Nanobody substitutions against a Ligilactobacillus equi resolvase

Target, the resolvase or possibly one domain of it: MLKPKEVSQILDVSVKTLQRWDAKGILVAQRTGHNRRFYSQDQIDKFLQNNSERLEIVSLKGLTSRQQAIIKDLLTDFRKANQVTR

Starting binder, a 120-residue nanobody: QVQLVESGGGLVQAGGSLRLSCAASGSISSFNNMGWYRQAPGKQREVVATSDSDGDTFYADSVKGRFTISRDNDKNTVDLQMNNLKPEDTADYYCRAIRRPLPLGYSTYWGQGTQVTVSS

A model of the two together, with the target as the first chain:
Amino acid sequence: MLKPKEVSQILDVSVKTLQRWDAKGILVAQRTGHNRRFYSQDQIDKFLQNNSERLEIVSLKGLTSRQQAIIKDLLTDFRKANQVTR
Amino acid sequence: QVQLVESGGGLVQAGGSLRLSCAASGSISSFNNMGWYRQAPGKQREVVATSDSDGDTFYADSVKGRFTISRDNDKNTVDLQMNNLKPEDTADYYCRAIRRPLPLGYSTYWGQGTQVTVSS
């Protein structure tokens, strides 16, 4: 059983971010009988596995400057929609 | 690619001490989190101690006051000093390193493990 502060150190995020992730369904905390958040080790290991970094280099060669801008804006929007920064 | 190599395990009498060491090899120069985990036969792997890149540490309740984690960011090593060992500390000990290069992007690396046996 891991407390929010312990998870924040493992995942390199703030406790406030963990609260936002819980509310958004990104990483849903379990609750004690006193309504305090906790996480299992299995839960954290699966989160790391499901969010493993895959560095893929995709060339934008052959696209116009406008097409490249649209793709970059879309990536930015997806990253913000996931609310995983910090 | 990254390879983690543990050392320092072995057989020790209850009340004794061991120092585990973990070195990360490869082209990666830094990690957001490094730590030690353990797994006893028939049990789930559990966290023992972790250290982030700022030097903040976490210890499992069962090892607080007995174990000390230390990290050298220049050498990419993490050590676990284990004092006052108990038979309950008998387990395979694994080093883990975590990178977070993207907001929702983690790279997780595990060592092969080193056995610690504490005889009563």
């Amino acid at each position: 059983m891991l407390k929010p502060k312990e998870v924040s150190q493992i995942l390199d995020v703030s406790v406030k971010t963990l609260q936002r992730w819980d509310a958004k369904g990104i990483l849903v905390a379990q609750r004690t009988g006193h309504n305090r958040r906790f996480y299992s080790q299995d839960q954290i290991d699966k989160f790391l596995q499901n969010n493993s970094e895959r560095l893929e280099i995709v060339s934008l060669k052959g696209l116009t400057s406008r097409q490249q801008a649209i793709i970059k804006d879309l990536l930015t929007d997806f990253r913000k929609a996931n609310q995983v920064t910090r | 690619q990254v390879q983690l190599v543990e050392s320092g395990g072995g057989l020790v009498q209850a009340g004794g001490s061991l120092r585990l060491s973990c070195a990360a090899s490869g082209s990666i120069s830094s990690f957001n989190n490094m730590g030690w985990y353990r797994q006893a036969p028939g049990k789930q792997r559990e966290v023992v101690a972790t250290s982030d890149s700022d030097g903040d540490t976490f210890y499992a309740d069962s090892v607080k006051g007995r174990f000390t984690i230390s990290r050298d960011n220049d050498k990419n090593t993490v050590d676990l000093q284990m004092n006052n060992l108990k038979p309950e500390d008998t387990a395979d000990y694994y080093c883990r390193a975590i990178r977070r290069p993207l907001p929702l992007g983690y790279s997780t690396y595990w060592g092969q493990g080193t056995q610690v046996t504490v005889s009563s």

The starting nanobody meets a site made of helical residues (Glu6, Gln9, Leu11, Asp45, Leu48, Asn51) and loop residues (Asp12, Glu53, Thr85), combining acidic groups with hydrophobic side chains. CDR3 supplies most of the contacts. Numbering is sequential along each chain and follows no antibody scheme. All structures, and the effect of every sequence change, are computed rather than measured. Each design is built on and compared with the working design, the best one so far.

Design 1. Leucine in place of Arg100, phenylalanine in place of Leu102 and glutamate in place of Tyr106, all in CDR3, are strongly disfavored by the calculation. No reliable pose emerges. In the starting complex, Arg100 hydrogen-bonds to the target's Asp12 backbone, Leu102 rests on target Glu53, and Tyr106 lies against target Leu11 and Leu48. A carboxylate beside those leucines is plausibly costly, though the changes cannot be separated.

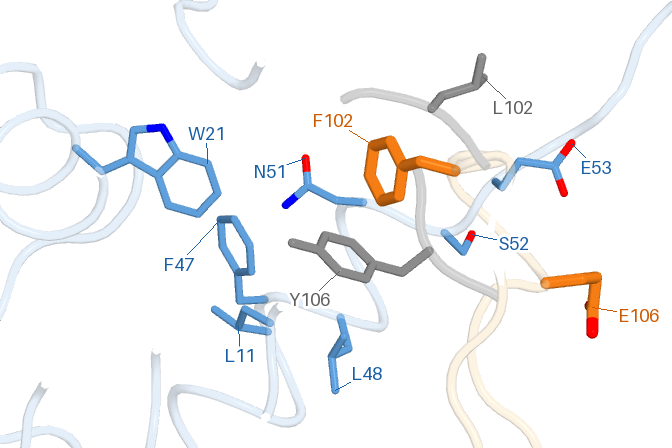
Glu106 and Phe102 are overlaid on the earlier pose near target Leu11, Leu48 and Glu53, with old side chains gray, new ones orange and target residues blue. In every panel, a dashed line is a polar contact in that particular model; the discussion ignores those that don't recur across predictions.

Design 2. With glutamine in place of Asn33 (CDR1) and asparagine in place of Phe58 (CDR2), the binder underperforms badly in silico and cannot be placed with confidence. Asn33 hydrogen-bonds to the target's Gln9 backbone, and a longer amide may overshoot it. Asparagine also offers less surface than Phe58 for covering target Glu6.

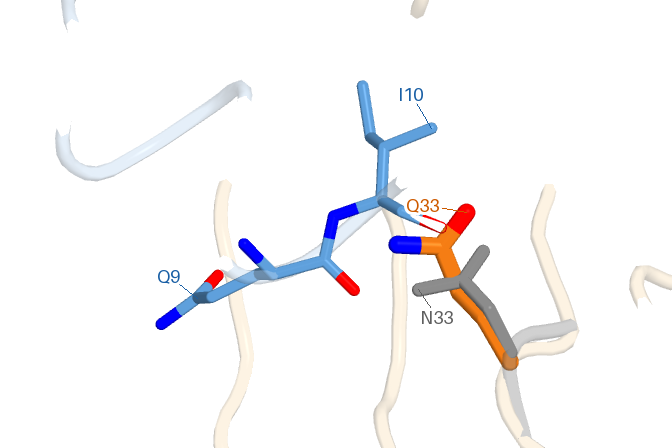
Gln33 is overlaid on the earlier pose beside target Gln9 and Ile10.

Design 3. Isoleucine in place of Phe58 and methionine in place of Gly105 (CDR3) are favored by the calculation, and both enter the working design. Ile58 touches target Gln9 as well as Glu6, while Met105 lies along target Glu53, which glycine only grazes. The binder also gains a salt bridge from Arg99 to Glu53, another hydrogen bond from Asn33 to Gln9, and contact between Tyr106 and target Phe47. These gains may outweigh the loss of Pro101's contact with target Glu53 and Pro103's with target Thr85.

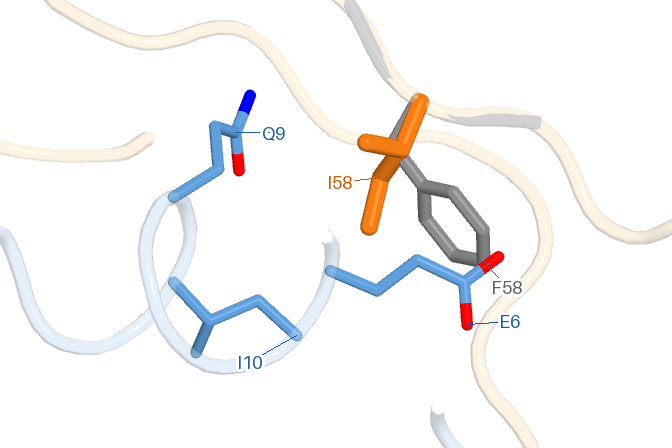
Ile58 and the overlaid Phe58 appear in the new pose with target Glu6, Gln9 and Ile10.

Design 4. The calculation strongly disfavors glycine in place of Ser51 together with phenylalanine in place of Asp52, both in CDR2, and yields no dependable complex. Ser51 brushes target Gln9 and Asp52 sits against it. A bulky ring could crowd that glutamine, or glycine could loosen the loop.

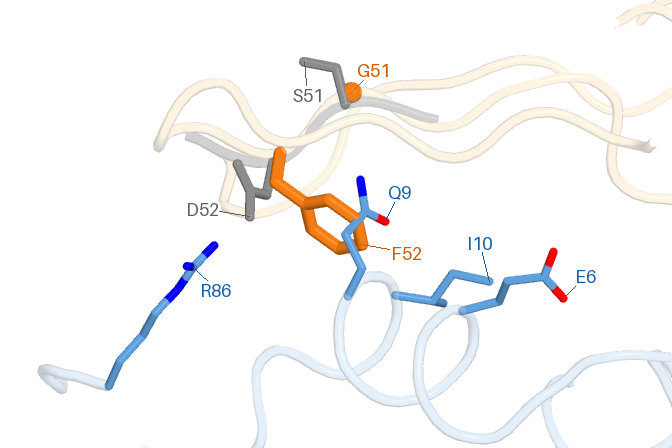
Phe52 and Gly51 are overlaid on the earlier pose near target Glu6, Gln9 and Ile10.

Design 5. Valine in place of Asn32 (CDR1), valine in place of Asp54 (CDR2) and asparagine in place of Arg96 (CDR3) underperform by a wide margin in silico. The pose is uncertain, but the chemistry suggests two losses. Valine cannot supply Asn32's hydrogen bond to target Asp12, and short, neutral asparagine cannot supply Arg96's salt bridge to target Asp45. Asp54 has only marginal contact with target Arg86.

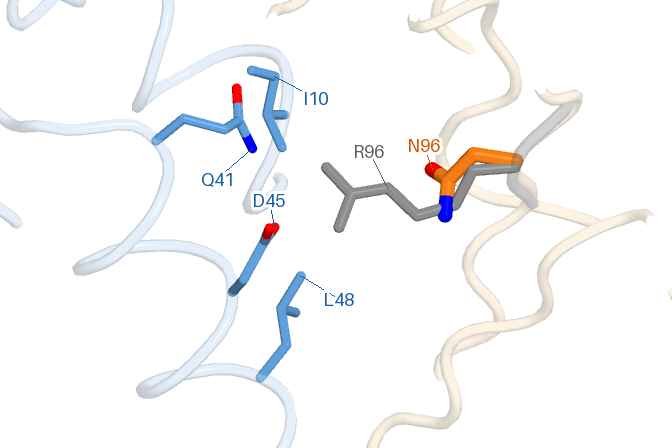
Asn96 is overlaid on the earlier pose near target Gln41, Asp45 and Leu48.

Design 6. A binder with aspartate in place of Ile98 and phenylalanine in place of Thr108, both in CDR3, is heavily disfavored by the calculation and has no settled pose. Both original residues face target Leu48, Ile98 closely and Thr108 lightly. Aspartate would bring charge to a hydrophobic contact, and phenylalanine may fit poorly beside it.

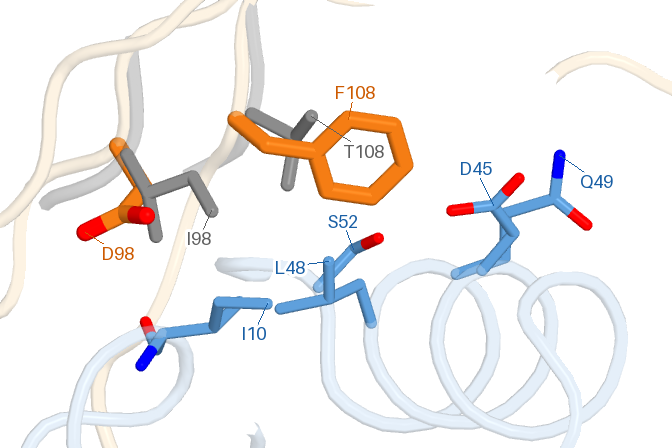
Phe108 and Asp98 are overlaid on the earlier pose around target Asp45, Leu48 and Gln49.

Design 7. Lysine in place of Ser29 (CDR1) and tyrosine in place of Ile58 underperform in silico. Neither residue at position 29 makes lasting contact. Tyr58 keeps target Glu6 but loses Gln9, and the hydrogen bonds from binder Asn33 and Thr50 to the Gln9 side chain disappear. A flat ring may fit this helix less well than a compact, branched side chain.

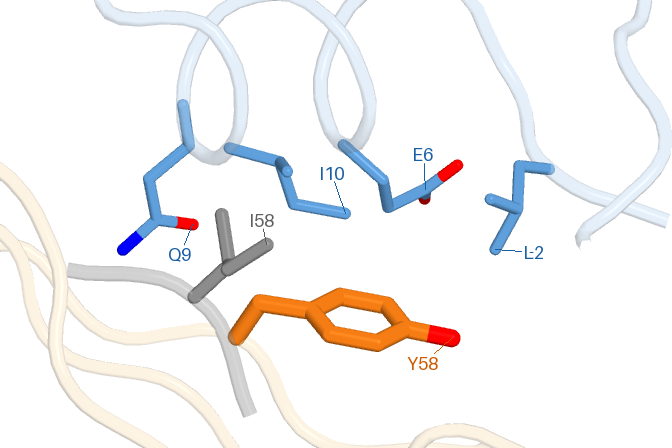
Tyr58 replaces isoleucine beside target Leu2, Glu6, Gln9 and Ile10.

Design 8. Tyrosine in place of Ser29, serine in place of Asn33 and aspartate in place of Thr50 (CDR2) are sharply disfavored by the calculation. No trustworthy pose results. Ser29 has no regular partner, but Asn33 and Thr50 both hydrogen-bond to target Gln9. Serine may be too short to reach, and aspartate lacks threonine's hydroxyl donor.

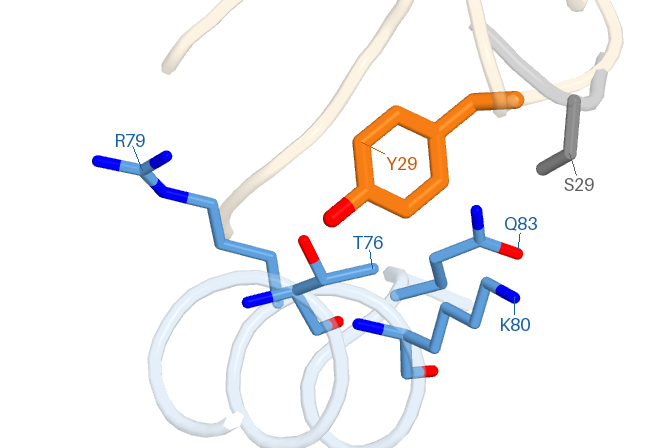
Tyr29 is overlaid on the earlier pose near target Thr76, Arg79, Lys80 and Gln83.

Design 9. With leucine in place of Met105 and tyrosine in place of Thr108, the design underperforms in silico. Leu105 touches target Ser52 as well as Glu53, and Tyr108 spreads over target Leu48, Gln49 and Ser52. Binder Arg99 loses its salt bridge to Glu53, but the contacts give no firm explanation. Covering more of the target does not guarantee better predicted binding.

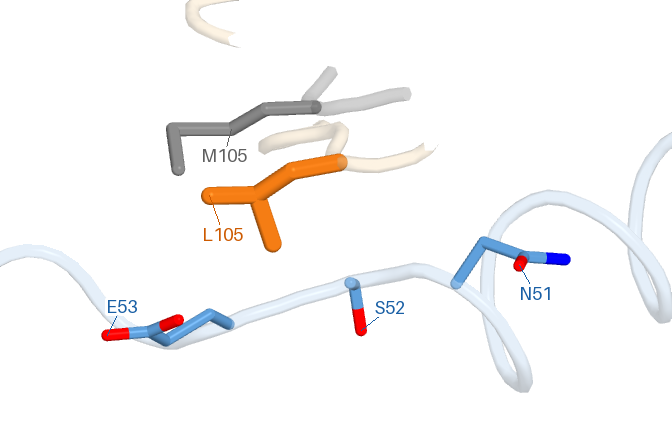
Leu105 replaces methionine next to target Asn51, Ser52 and Glu53.

Design 10. Tryptophan in place of Tyr59 (CDR2), phenylalanine in place of Tyr106 and leucine in place of Thr108 fall far short of the working design in silico, leaving the pose in doubt. Tyr59 makes no consistent contact, and Thr108 only skims target Leu48. Phenylalanine preserves the ring that meets target Leu11, Phe47 and Leu48, but lacks the hydroxyl that bonds to Leu11's backbone. That bond may matter, although this design does not isolate it.

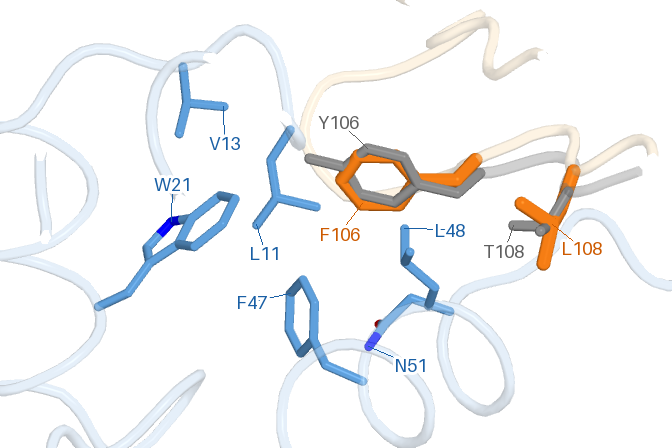
Phe106 and Leu108 are shown with target Leu11, Trp21, Phe47 and Leu48.

Design 11. The calculation disfavors the combination of arginine in place of Ser30 (CDR1), phenylalanine in place of Ile58 and leucine in place of Met105. Position 30 stays clear of the target. Leu105 again adds target Ser52, and binder Pro103 reaches target Asn82 and Gln83. Phe58 trades target Gln9 for Leu2, while binder Asn33, Thr50 and Asp52 also give up interactions with Gln9. As in design 7, a ring at 58 may sit less snugly on this helix.

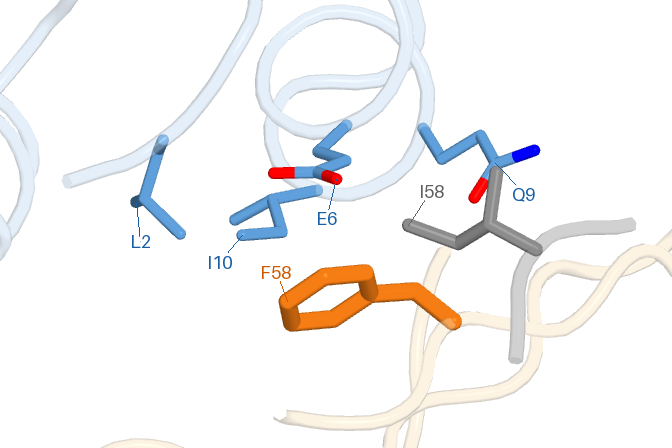
Phe58 replaces isoleucine among target Leu2, Glu6, Gln9 and Ile10.

Design 12. Asparagine in place of Asp52 and alanine in place of Thr108 outperform the working design in silico and are carried forward. Ala108 settles against target Leu48, perhaps because a small methyl group allows a closer approach, and binder Asn33 gains contact with target Ile10. Neutral Asn52 only brushes target Gln9. The Asn33 and Thr50 hydrogen bonds to the Gln9 side chain vanish, as does Arg99's salt bridge, so their loss alone is unlikely to explain the earlier setbacks.

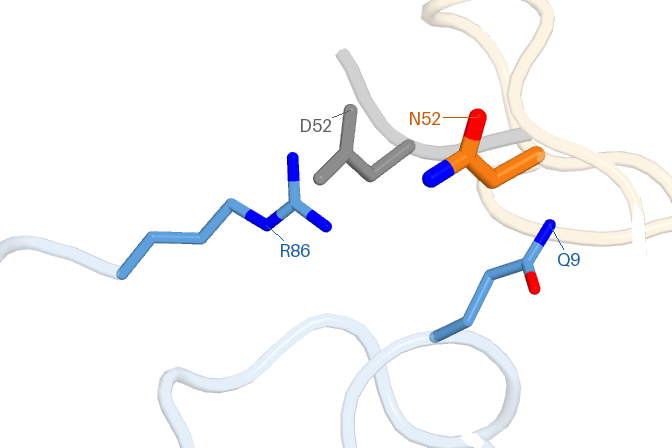
Asn52 replaces aspartate near target Gln9 and Arg86.

Design 13. Leucine in place of Arg100 and threonine in place of Ser107 (CDR3) are strongly disfavored by the calculation, with no credible pose. As in design 1, leucine removes the side chain that bonds to the target's Asp12 backbone. Threonine keeps a hydroxyl, but its extra methyl could disturb the hydrogen bond Ser107 makes to target Glu53.

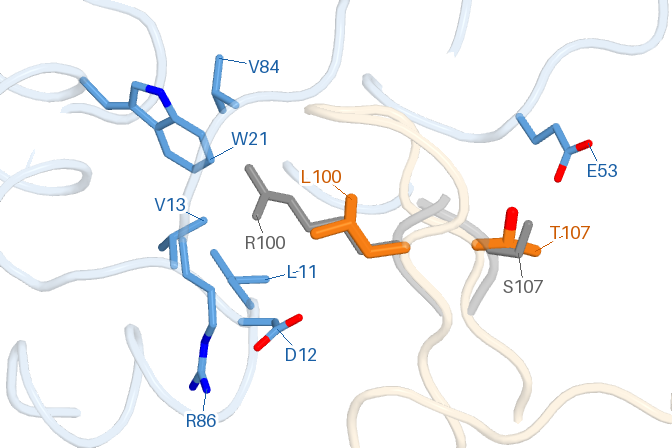
Leu100 and Thr107 are overlaid on the earlier pose near target Asp12, Glu53 and Val84.

Design 14. A variant with threonine in place of Asn52, phenylalanine in place of Ile58 and phenylalanine in place of Leu104 (CDR3) underperforms in silico. Thr52 fits against target Gln9, Phe104 keeps leucine's hydrophobic partners (target Trp21, Ile26 and Phe47), and binder Arg100 gains a salt bridge to target Asp12. Phe58, however, touches only target Glu6, whereas Ile58 by now spans Glu6, Gln9 and Ile10. The ring is again a plausible cause.

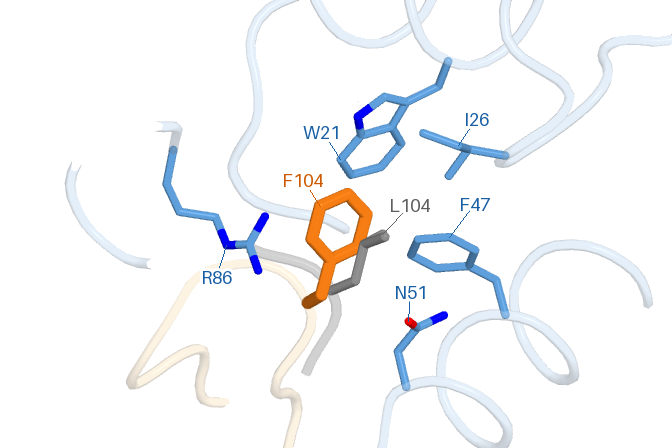
Phe104 replaces leucine against target Trp21, Ile26 and Phe47.

Design 15. With serine in place of Asn33, methionine in place of Ile98 and tyrosine in place of Pro103, the binder underperforms severely in silico, and its placement is unreliable. Serine may not span Asn33's contacts with the target's Gln9 backbone and Ile10. Methionine is more flexible than the isoleucine resting on target Leu48, and removing the proline, which grazes target Trp21, could reshape CDR3.

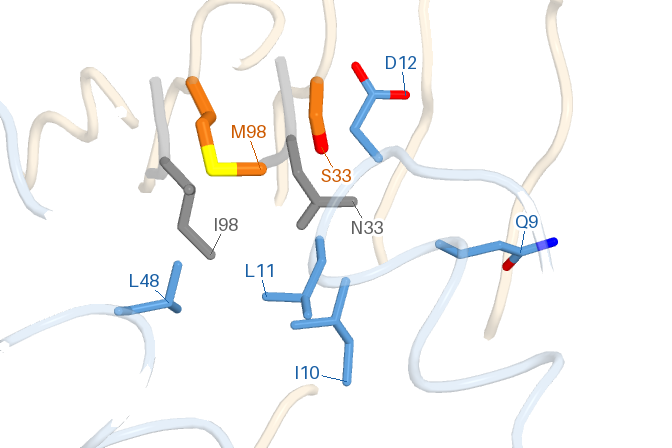
Met98 and Ser33 are shown with target Gln9, Ile10 and Leu48.

Design 16. Arginine in place of Ser30, asparagine in place of Pro101 and glycine in place of Leu102 are strongly favored by the calculation, and all are kept. Asn101 hydrogen-bonds to target Glu53 and lies against it, where proline has no donor and little contact. Leu102 has no stable partner in the preceding working design, while Gly102 lightly touches target Asn82 and Val84. Binder Arg100 also reaches Val84, so a more flexible CDR3 tip may be settling closer. Arg30 still makes no steady contact, and its contribution is unknown.

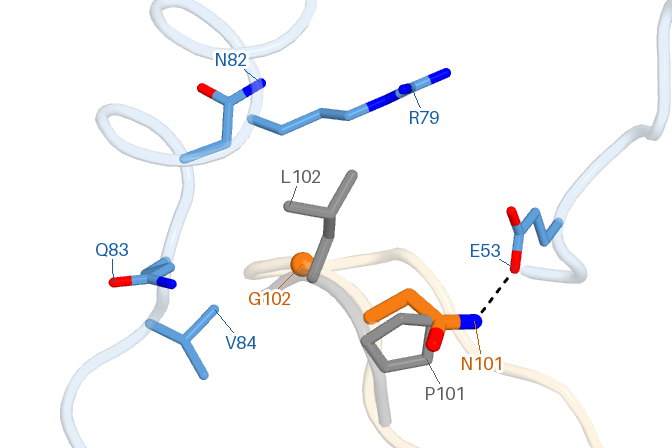
Asn101 and Gly102 are shown near target Glu53, Asn82 and Val84.

Design 16 is the best overall. It far outperforms the start in silico, has a confidently predicted interface, and carries Arg30, Asn52, Ile58, Asn101, Gly102, Met105 and Ala108.

Final sequence: QVQLVESGGGLVQAGGSLRLSCAASGSISRFNNMGWYRQAPGKQREVVATSNSDGDTIYADSVKGRFTISRDNDKNTVDLQMNNLKPEDTADYYCRAIRRNGPLMYSAYWGQGTQVTVSS

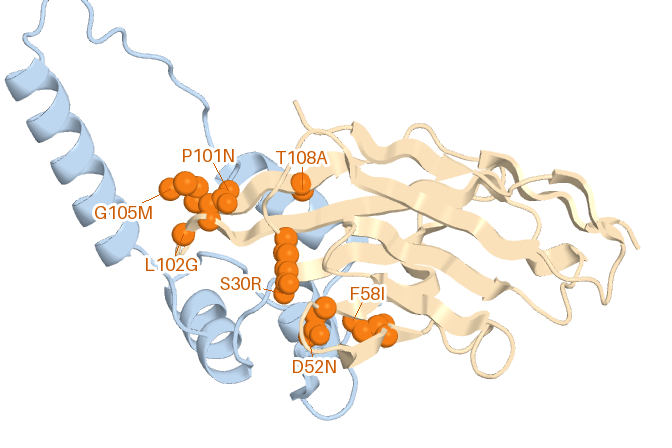
The final complex shows the target in pale blue, the binder in pale orange and side chains that differ from the start as orange spheres.

The predictions favor a binder that covers the target's hydrophobic residues with CDR3. Binder Tyr106 lies on target Leu11, Phe47 and Leu48, bonds to the Leu11 backbone, and pairs its own backbone with target Asn51 and Glu53. Binder Leu104 meets target Trp21, Ile26 and Phe47, while binder Ile98 and the small Ala108 flank Leu48. In CDR2, branched aliphatic Ile58 suits the target's Glu6, Gln9 and Ile10.

Around this core, the predictions favor complementary polar groups. Binder Arg96 pairs with target Asp45, and binder Asp54 with target Arg86. Binder Asn32 and Arg100 bond to target Asp12, and binder Asn33 to the target's Gln9 backbone. Target Glu53 takes hydrogen bonds from binder Asn101 and Ser107, with Met105 alongside and flexible Gly102 nearby.

The calculations argue against rings at binder position 58, bulky residues at 108, leucine at 100 or 105, acids beside target Leu48, and replacing Asn33 or Tyr106. Every design changes several residues at once, so each single-position preference remains an inference.